# Mutations in a minibinder against a DUF2577 protein

The target was a DUF2577 domain-containing protein from Paenibacillus.

Target sequence: MIKLIEGNGVSQFRDVIKQLGHNVEVDIEYATIIAPPPALRVQIDNMKIELDGDDVIVPEHLREHTRRVSVKSSAGSLSPTTLELNRYTRVTKETESSAPVNSKAFSDVFNFGSFTSGEFEITFHDTLKAGDRVAVASFGAGQRYIVLDRI

Starting binder sequence: SDYERYEAIKEAQKRLFVKLRRFERGLNNGGPSPEVTADLDEASRVFFRLVGVSDAKIDRLLALLARN

Predicted starting complex, target first:
């Protein structure tokens, strides 16, 4: 059973705290990640309690996320540790050909002048971890927090 | 000092809001535990005393938490 005290005692209590307390500053503090999402626990320096996922917003770049990208490079080389080719296609001005590749037992360095790719997706796995040091902003008169980034 | 008091009020306010959120979470999940309620009471008294509220007035403010 859920009991919601809407617009009443709890809301009035919260309002009194805002009226008597310090108003509306964004405050920046250092913190340590004690446990990462989904069971987030954050310890703000010199604060006597841990924050959890109900208190703290974790921005997208600190969670697993995906971006659509294309690559353009002027010059460089590519030396993959492992290359598995399922198909390659050769396209010239006048022709196109392709073939399945059933063997990939080679490792090469690809030197190129410039290239442009089509769009593809990159998934980022560099997420918050226990022990990470972060900067945290508090807002809403100290009611909510957002992790700004690792430091 | 005045700076130390100012910082103590800010810290107490932030701590109080965390305890209030835990209390609200309890209300939505079958009622807050005695521990959560006691934590809120303690955090409230620390904050209100720092901002100059008498204990009698603190008791009346805490009574708001029982109202619908």

All structures and binding outcomes described here were computed predictions, not measurements.

## Trial 1: Tyrosine in place of Phe17, isoleucine in place of Asn28

In the binder's first helix, Phe17 rested against target Ile17 and Gln143, while Asn28 had no lasting partner. When both were mutated, the binder was predicted to bind about equally well, and the starting design remained the running best.

Tyr17 kept both contacts and Ile28 found none, although binder Gln13 lost its hydrogen bond to the backbone of target Ala141. Either aromatic ring probably suited this surface.

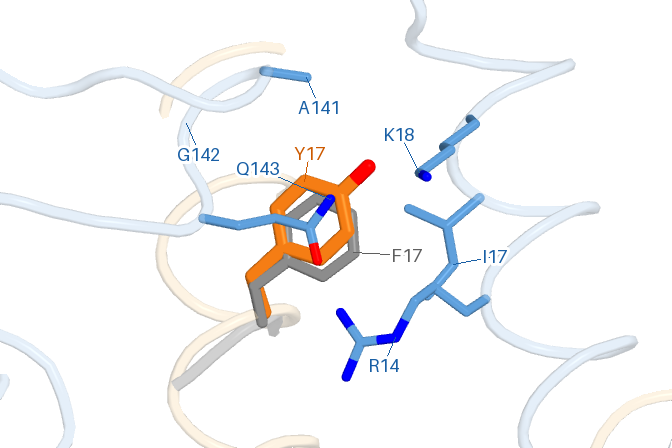
Tyrosine (orange) in place of binder Phe17 (gray), with target residues including Ile17 and Gln143 in blue. Only one of the repeated predictions is pictured each time, with dashes for its possible hydrogen bonds; the text follows the consensus of the predictions, so the two can differ.

## Trial 2: Tyrosine in place of Arg22, threonine in place of Leu64

Binder Arg22, in the first helix, formed salt bridges with target Asp52 and Asp55 and a hydrogen bond to the backbone of target Glu50. Leu64, in the third helix, lay against target Gly9 and Gln12. Predicted affinity with these mutations declined from the running best.

Tyr22 preserved the hydrogen bond but neither salt bridge, and Thr64 only grazed target Gln12. Lost charge, reduced nonpolar contact or both could have been responsible.

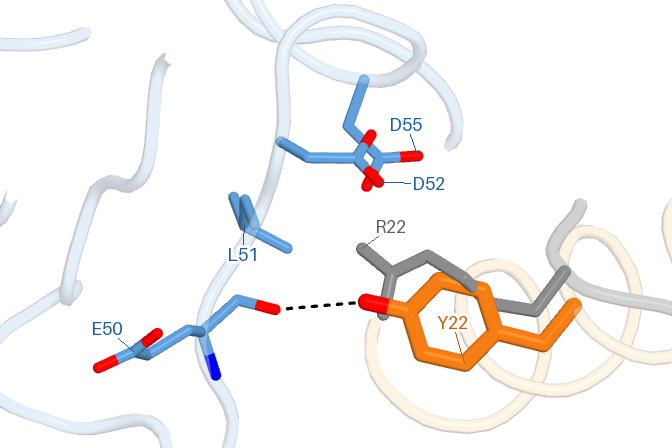
Tyrosine in place of binder Arg22, with target Glu50, Asp52 and Asp55.

## Trial 3: Lysine in place of Ile9, serine in place of Phe17

Along the binder's first helix, Ile9 met target His22, and Phe17 met target Ile17 and Gln143. With lysine and serine there, the binder was expected to bind far less avidly.

Lys9 made no stable contact. Ser17 still reached target Gln143 and hydrogen-bonded to the backbone of target Ala141, but lost target Ile17. Removing hydrophobic surface was the likely cost, though neither mutation was tested alone.

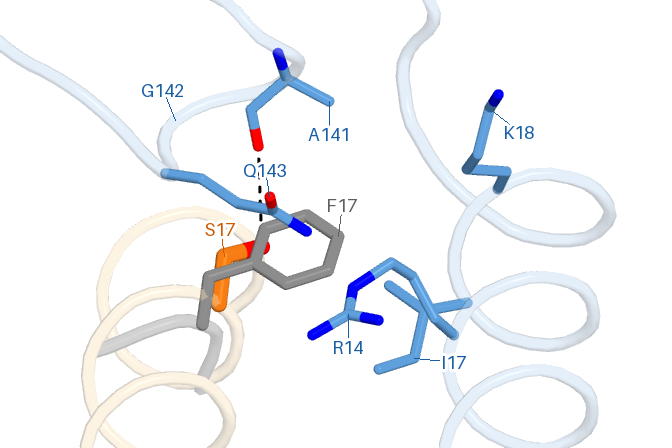
Serine in place of binder Phe17, with target Ile17, Ala141 and Gln143.

## Trial 4: Lysine in place of Arg22

Binder Arg22 engaged target Asp52, Asp55 and the Glu50 backbone. Introducing lysine brought a decline in predicted binding.

Lys22 merely brushed target Glu50 and formed neither salt bridge. Positive charge alone was apparently insufficient: arginine's longer reach and broad guanidinium group probably let it hold several oxygen atoms at once.

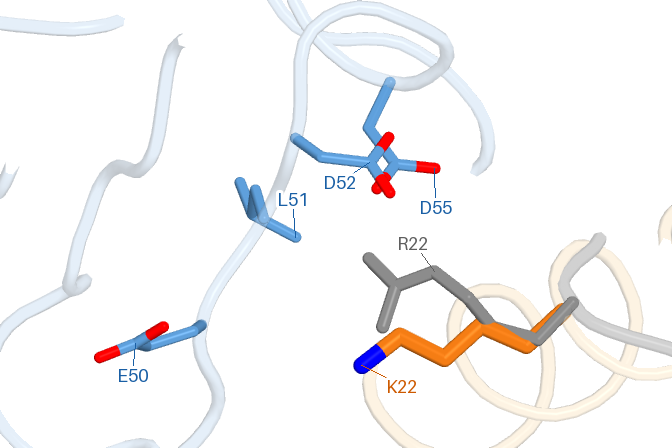
Lysine in place of binder Arg22, with target Glu50, Asp52 and Asp55.

## Trial 5: Leucine in place of Arg25

Binder Arg25, a helical turn beyond Arg22, formed salt bridges with target Asp52 and Asp54. When leucine replaced it, the binder was predicted to bind worse.

Leu25 leaned against target Asp54 without pairing its charge, and binder Arg21 lost its salt bridge to target Asp55. A nonpolar side chain seemed a poor match for these clustered carboxylates.

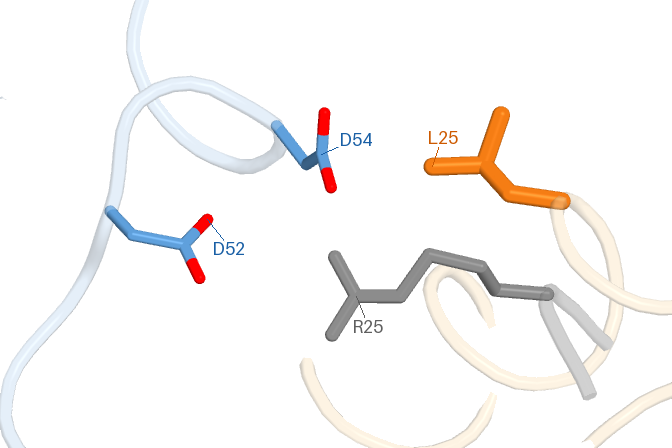
Leucine in place of binder Arg25, with target Asp52 and Asp54.

## Trial 6: Threonine in place of Asn28

Asn28, late in the binder's first helix, had no persistent contact with the target. Computed affinity with threonine showed no real departure from the running best.

Thr28 was likewise unengaged, as isoleucine had been, suggesting that this position contributed little to the interface.

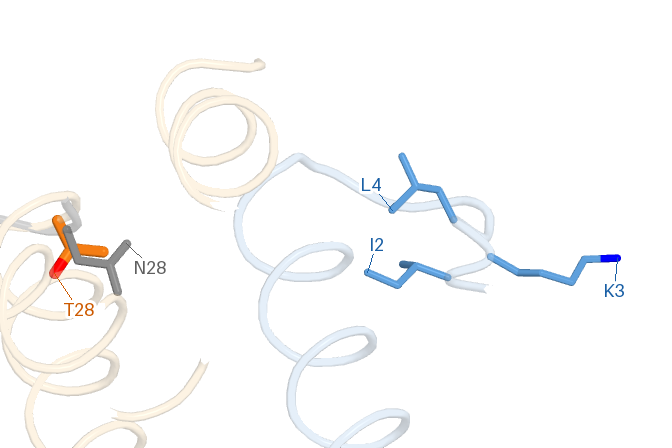
Threonine in place of binder Asn28, with target Ile2, Lys3 and Leu4.

## Trial 7: Asparagine in place of Arg22

Binder Arg22 linked the backbone of target Glu50 with target Asp52 and Asp55. With asparagine there, the binder was expected to bind much less avidly.

Asn22 held none of these partners, and farther along the helix, binder Tyr6, Ile9 and Gln13 lost contacts with target His22. The short, neutral amide probably could not span the gap, and its effect appeared to spread across the interface.

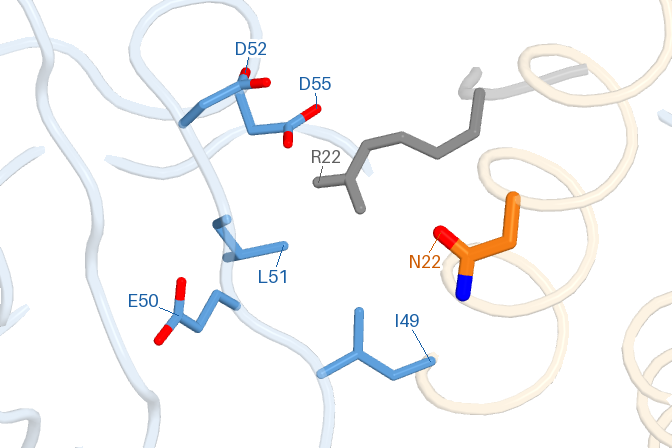
Asparagine in place of binder Arg22, with target Glu50, Asp52 and Asp55.

## Trial 8: Proline in place of Leu20, asparagine in place of Arg22

Binder Leu20 nestled against target Phe13 and Arg14, while Arg22 held target Glu50, Asp52 and Asp55. Introducing both mutations produced a large decline in predicted binding.

The binder could not be placed reliably on the target, so no new contacts could be assigned. Asn22 had been damaging alone, and proline, which lacks the backbone amide hydrogen that helices rely on, may also have distorted the first helix.

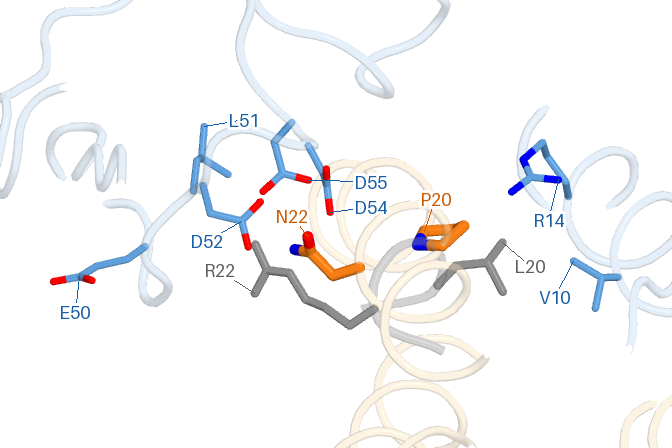
Proline in place of binder Leu20 and asparagine in place of Arg22, laid onto the earlier design's pose, with target Arg14, Glu50, Asp52 and Asp55.

## Trial 9: Isoleucine in place of Leu27

Leu27, in the binder's first helix, made only glancing contact with target Val10. When isoleucine replaced it, the binder was predicted to bind about equally well.

Ile27 touched that valine just as lightly, probably too peripheral for its shape to matter. New contacts elsewhere, including those of binder Tyr6 and Lys10 with target Glu25, brought no evident benefit.

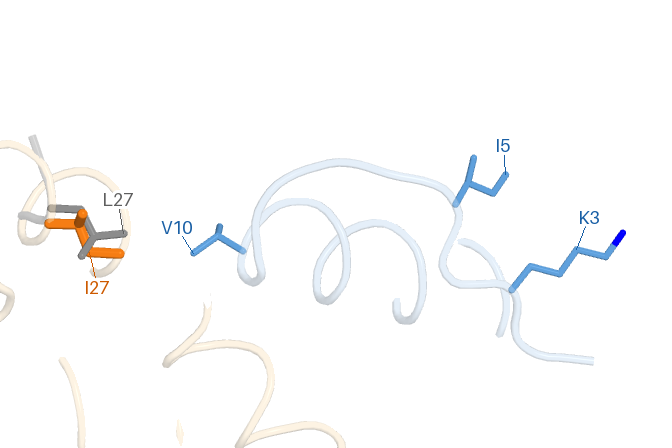
Isoleucine in place of binder Leu27, with target Lys3, Ile5 and Val10.

## Trial 10: Isoleucine in place of Phe17, serine in place of Val51

Binder Phe17 lay against target Ile17 and Gln143, and Val51, in the second helix, against target Leu20. Modelled affinity with this pair fell below that of the running best, still the starting design.

The new isoleucine retained only target Gln143, while Ser51 still met target Leu20. Losing the ring or setting a hydroxyl against a hydrophobic side chain could each have contributed.

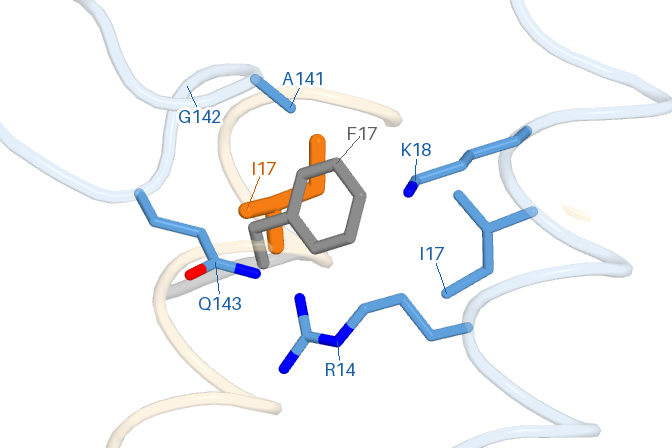
Isoleucine in place of binder Phe17, with target Ile17, Ala141 and Gln143.

## Trial 11: Isoleucine in place of Lys19, glutamine in place of Arg67

Lys19, in the binder's first helix, rested on target Ile49, while Arg67, in the third, skimmed target Asn8, Gly9 and Gln12. With both mutations, the binder was expected to bind more avidly, and this design became the running best.

Ile19 stayed against target Ile49, and Gln67 lightly touched target Gly9 and Gln12. Binder Glu11 also gained a hydrogen bond to the backbone of target Lys48. A nonpolar partner plausibly suited target Ile49 better, but the two mutations' contributions could not be separated.

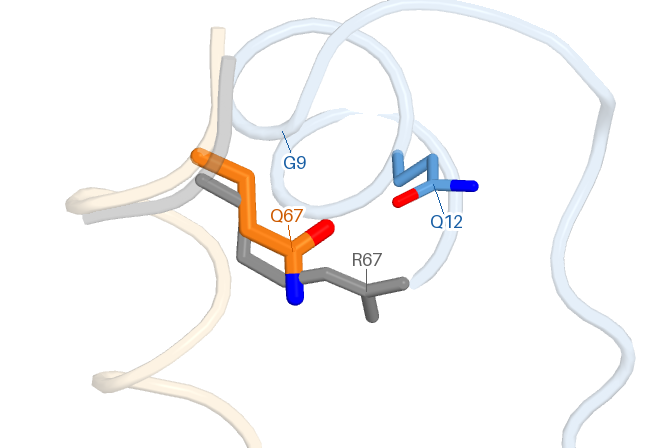
Glutamine in place of binder Arg67, with target Gly9 and Gln12.

## Trial 12: Glutamate in place of Tyr6

Tyr6, early in the binder's first helix, sat against target His22. Introducing glutamate gave no appreciable shift in predicted binding, and it was not kept.

Glu6 scarcely reached the histidine, and binder Lys10 lost its salt bridge to target Asp27. Both interactions therefore seemed dispensable in this design.

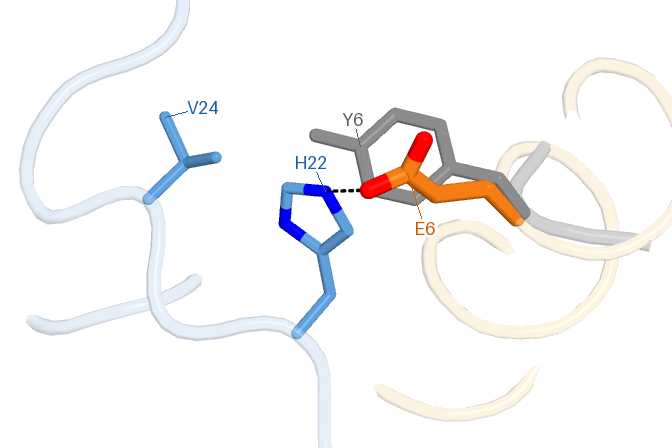
Glutamate in place of binder Tyr6, with target His22 and Val24.

## Trial 13: Methionine in place of Leu65

Leu65, in the binder's third helix, covered target Val10 and Phe13. When methionine replaced it, the binder was predicted to bind about equally well, so leucine stayed.

Met65 kept both partners and added target Gly9, while binder Leu64 lost target Leu4 and Gly9. The flexible side chain apparently redistributed nonpolar contact without a net gain.

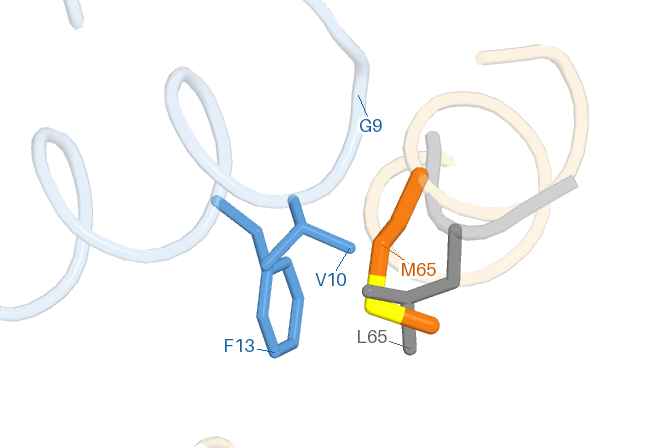
Methionine in place of binder Leu65, with target Gly9, Val10 and Phe13.

## Trial 14: Glutamine in place of Glu11

Glu11, in the binder's first helix, touched target Met47 and Lys48 and hydrogen-bonded to the latter's backbone. Predicted affinity with glutamine improved over the running best, and the mutation was carried forward alongside Ile19 and Gln67.

Gln11 only grazed target Glu29, Asn46 and Met47, while binder Arg15 took over the bond to the target Lys48 backbone. That exchange, or removal of a negative charge near target Glu29, may have outweighed the bonds that binder Arg21 and Arg25 lost to target Asp54.

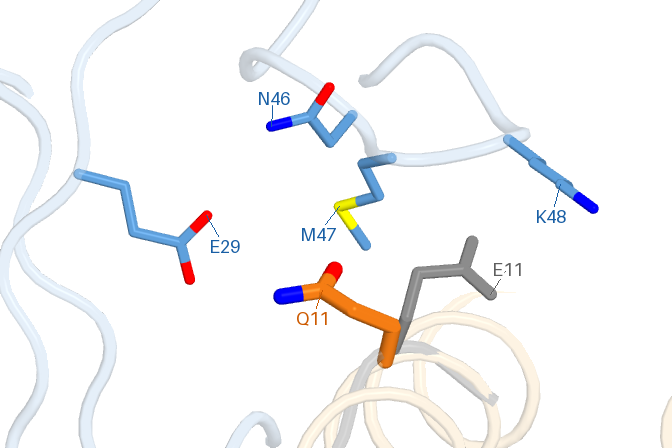
Glutamine in place of binder Glu11, with target Glu29, Asn46, Met47 and Lys48.

## Trial 15: Isoleucine in place of Arg15

Binder Arg15 lay along target Lys48 and Ile49 and hydrogen-bonded to that lysine's backbone. With isoleucine there, the binder was expected to bind less avidly.

Ile15 met target Met47 and Ile49, but its side chain could donate no hydrogen bond, and binder Ile19 lost contact with target Ile49. These losses probably exceeded the value of bonds regained at target Asp54 and Asp55.

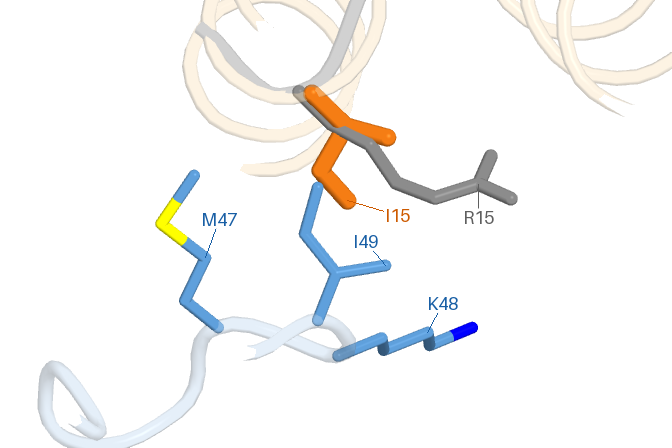
Isoleucine in place of binder Arg15, with target Met47, Lys48 and Ile49.

## Trial 16: Tyrosine in place of Arg22, lysine in place of Arg25

In the running best, both arginines formed salt bridges with target Asp55. Arg22 also contacted target Ile49 and the Glu50 backbone, and Arg25 touched target Asp54. Introducing the two mutations gave a steep decline in modelled binding.

Tyr22 lay against target Ile49 and Leu51 and hydrogen-bonded to target Asp55, but lost the salt bridge and backbone bond. Lys25 kept its salt bridge, while binder Arg15 lost its bond to target Lys48. Added packing seemingly could not replace the polar network, though each mutation's share was unresolved.

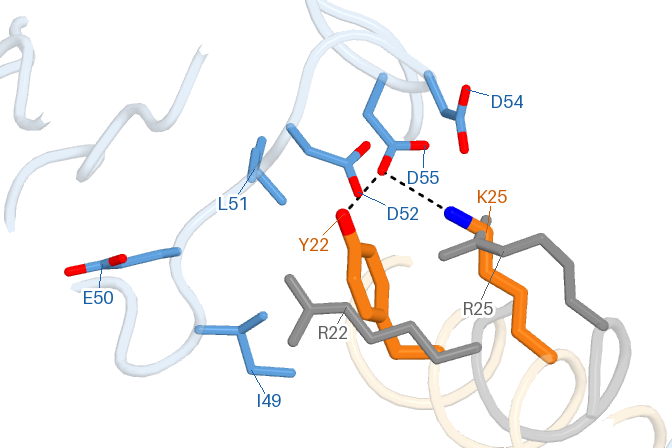
Tyrosine in place of binder Arg22 and lysine in place of Arg25, with target Ile49, Glu50, Asp54 and Asp55.

## Trial 17: Leucine in place of Ile19

Binder Ile19 rested against target Ile49. When leucine replaced it, the binder was predicted to bind about equally well, and isoleucine was retained.

Leu19 made the same contact, and binder Phe23 newly reached target Val10. Position 19 appeared to accept either branching pattern in a nonpolar side chain.

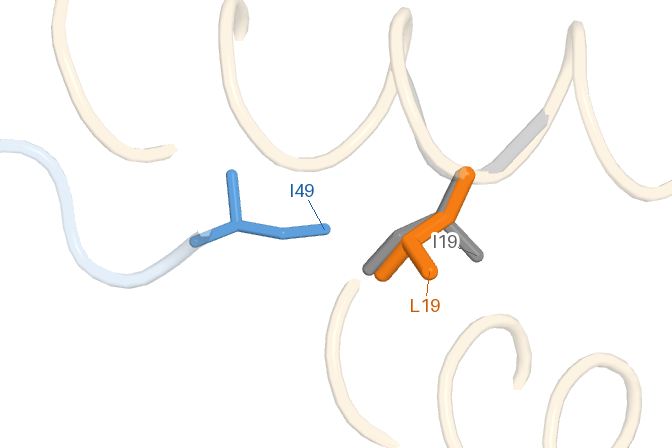
Leucine in place of binder Ile19, with target Ile49.

## Trial 18: Methionine in place of Ala8

Ala8, in the binder's first helix, had no regular target partner. Computed affinity with methionine was essentially level with the running best, which was kept.

Met8 found no partner either, probably lying too far from the target. A new contact between binder Phe48 and target Ile17 made no evident difference.

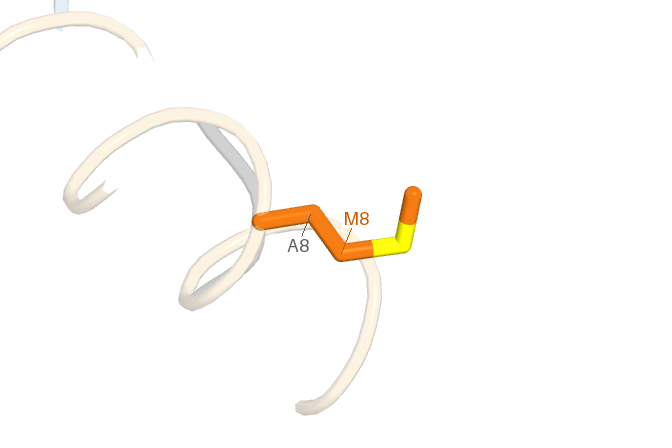
Methionine in place of binder Ala8, with no target residue close enough to be drawn.

## The final design and what the predictions favored

The overall best design carried glutamine in place of Glu11, isoleucine in place of Lys19 and glutamine in place of Arg67. It was predicted to bind far better than the starting design, with a confidently modelled interface.

Final binder sequence: SDYERYEAIKQAQKRLFVILRRFERGLNNGGPSPEVTADLDEASRVFFRLVGVSDAKIDRLLALLAQN

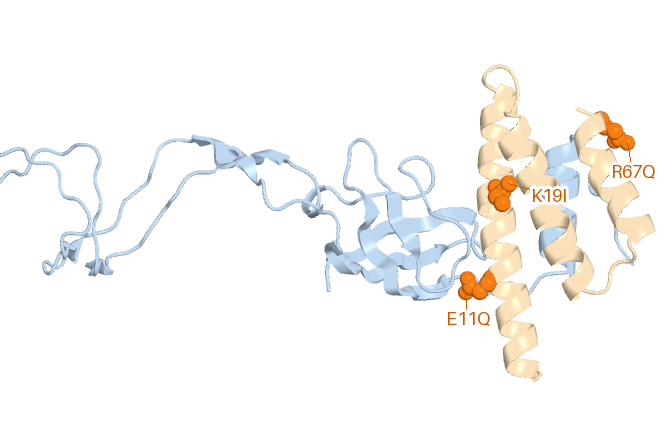
The final complex, with the target pale blue, the binder pale orange and the side chains that differ from the start as orange spheres.

The binder's first helix carried most of the interface. Facing the target's acidic loop around Asp52 to Asp55, the predictions favored arginine at binder position 22 over every alternative tried, and arginine over leucine at 25. Near target Lys48 and Ile49, they favored arginine at binder position 15 and neutral glutamine at 11. Isoleucine and leucine served alike at 19, although the gain over lysine was seen only together with Gln67.

Against the target helix bearing Val10, Phe13, Val16, Ile17 and Leu20, the favored designs presented hydrophobic side chains: an aromatic ring at binder position 17, leucine at 20 and 64, valine at 51, and leucine or methionine at 65. Except at 65, that evidence came from paired mutations. Binder Phe47, Phe48, Leu61 and Leu62 completed this surface but were never varied.

Mutations at binder positions 6, 8, 27 and 28 changed little. The predictions argued against replacing the arginines at 15, 22 and 25 and, less certainly, against small polar residues in the hydrophobic face or proline within the first helix.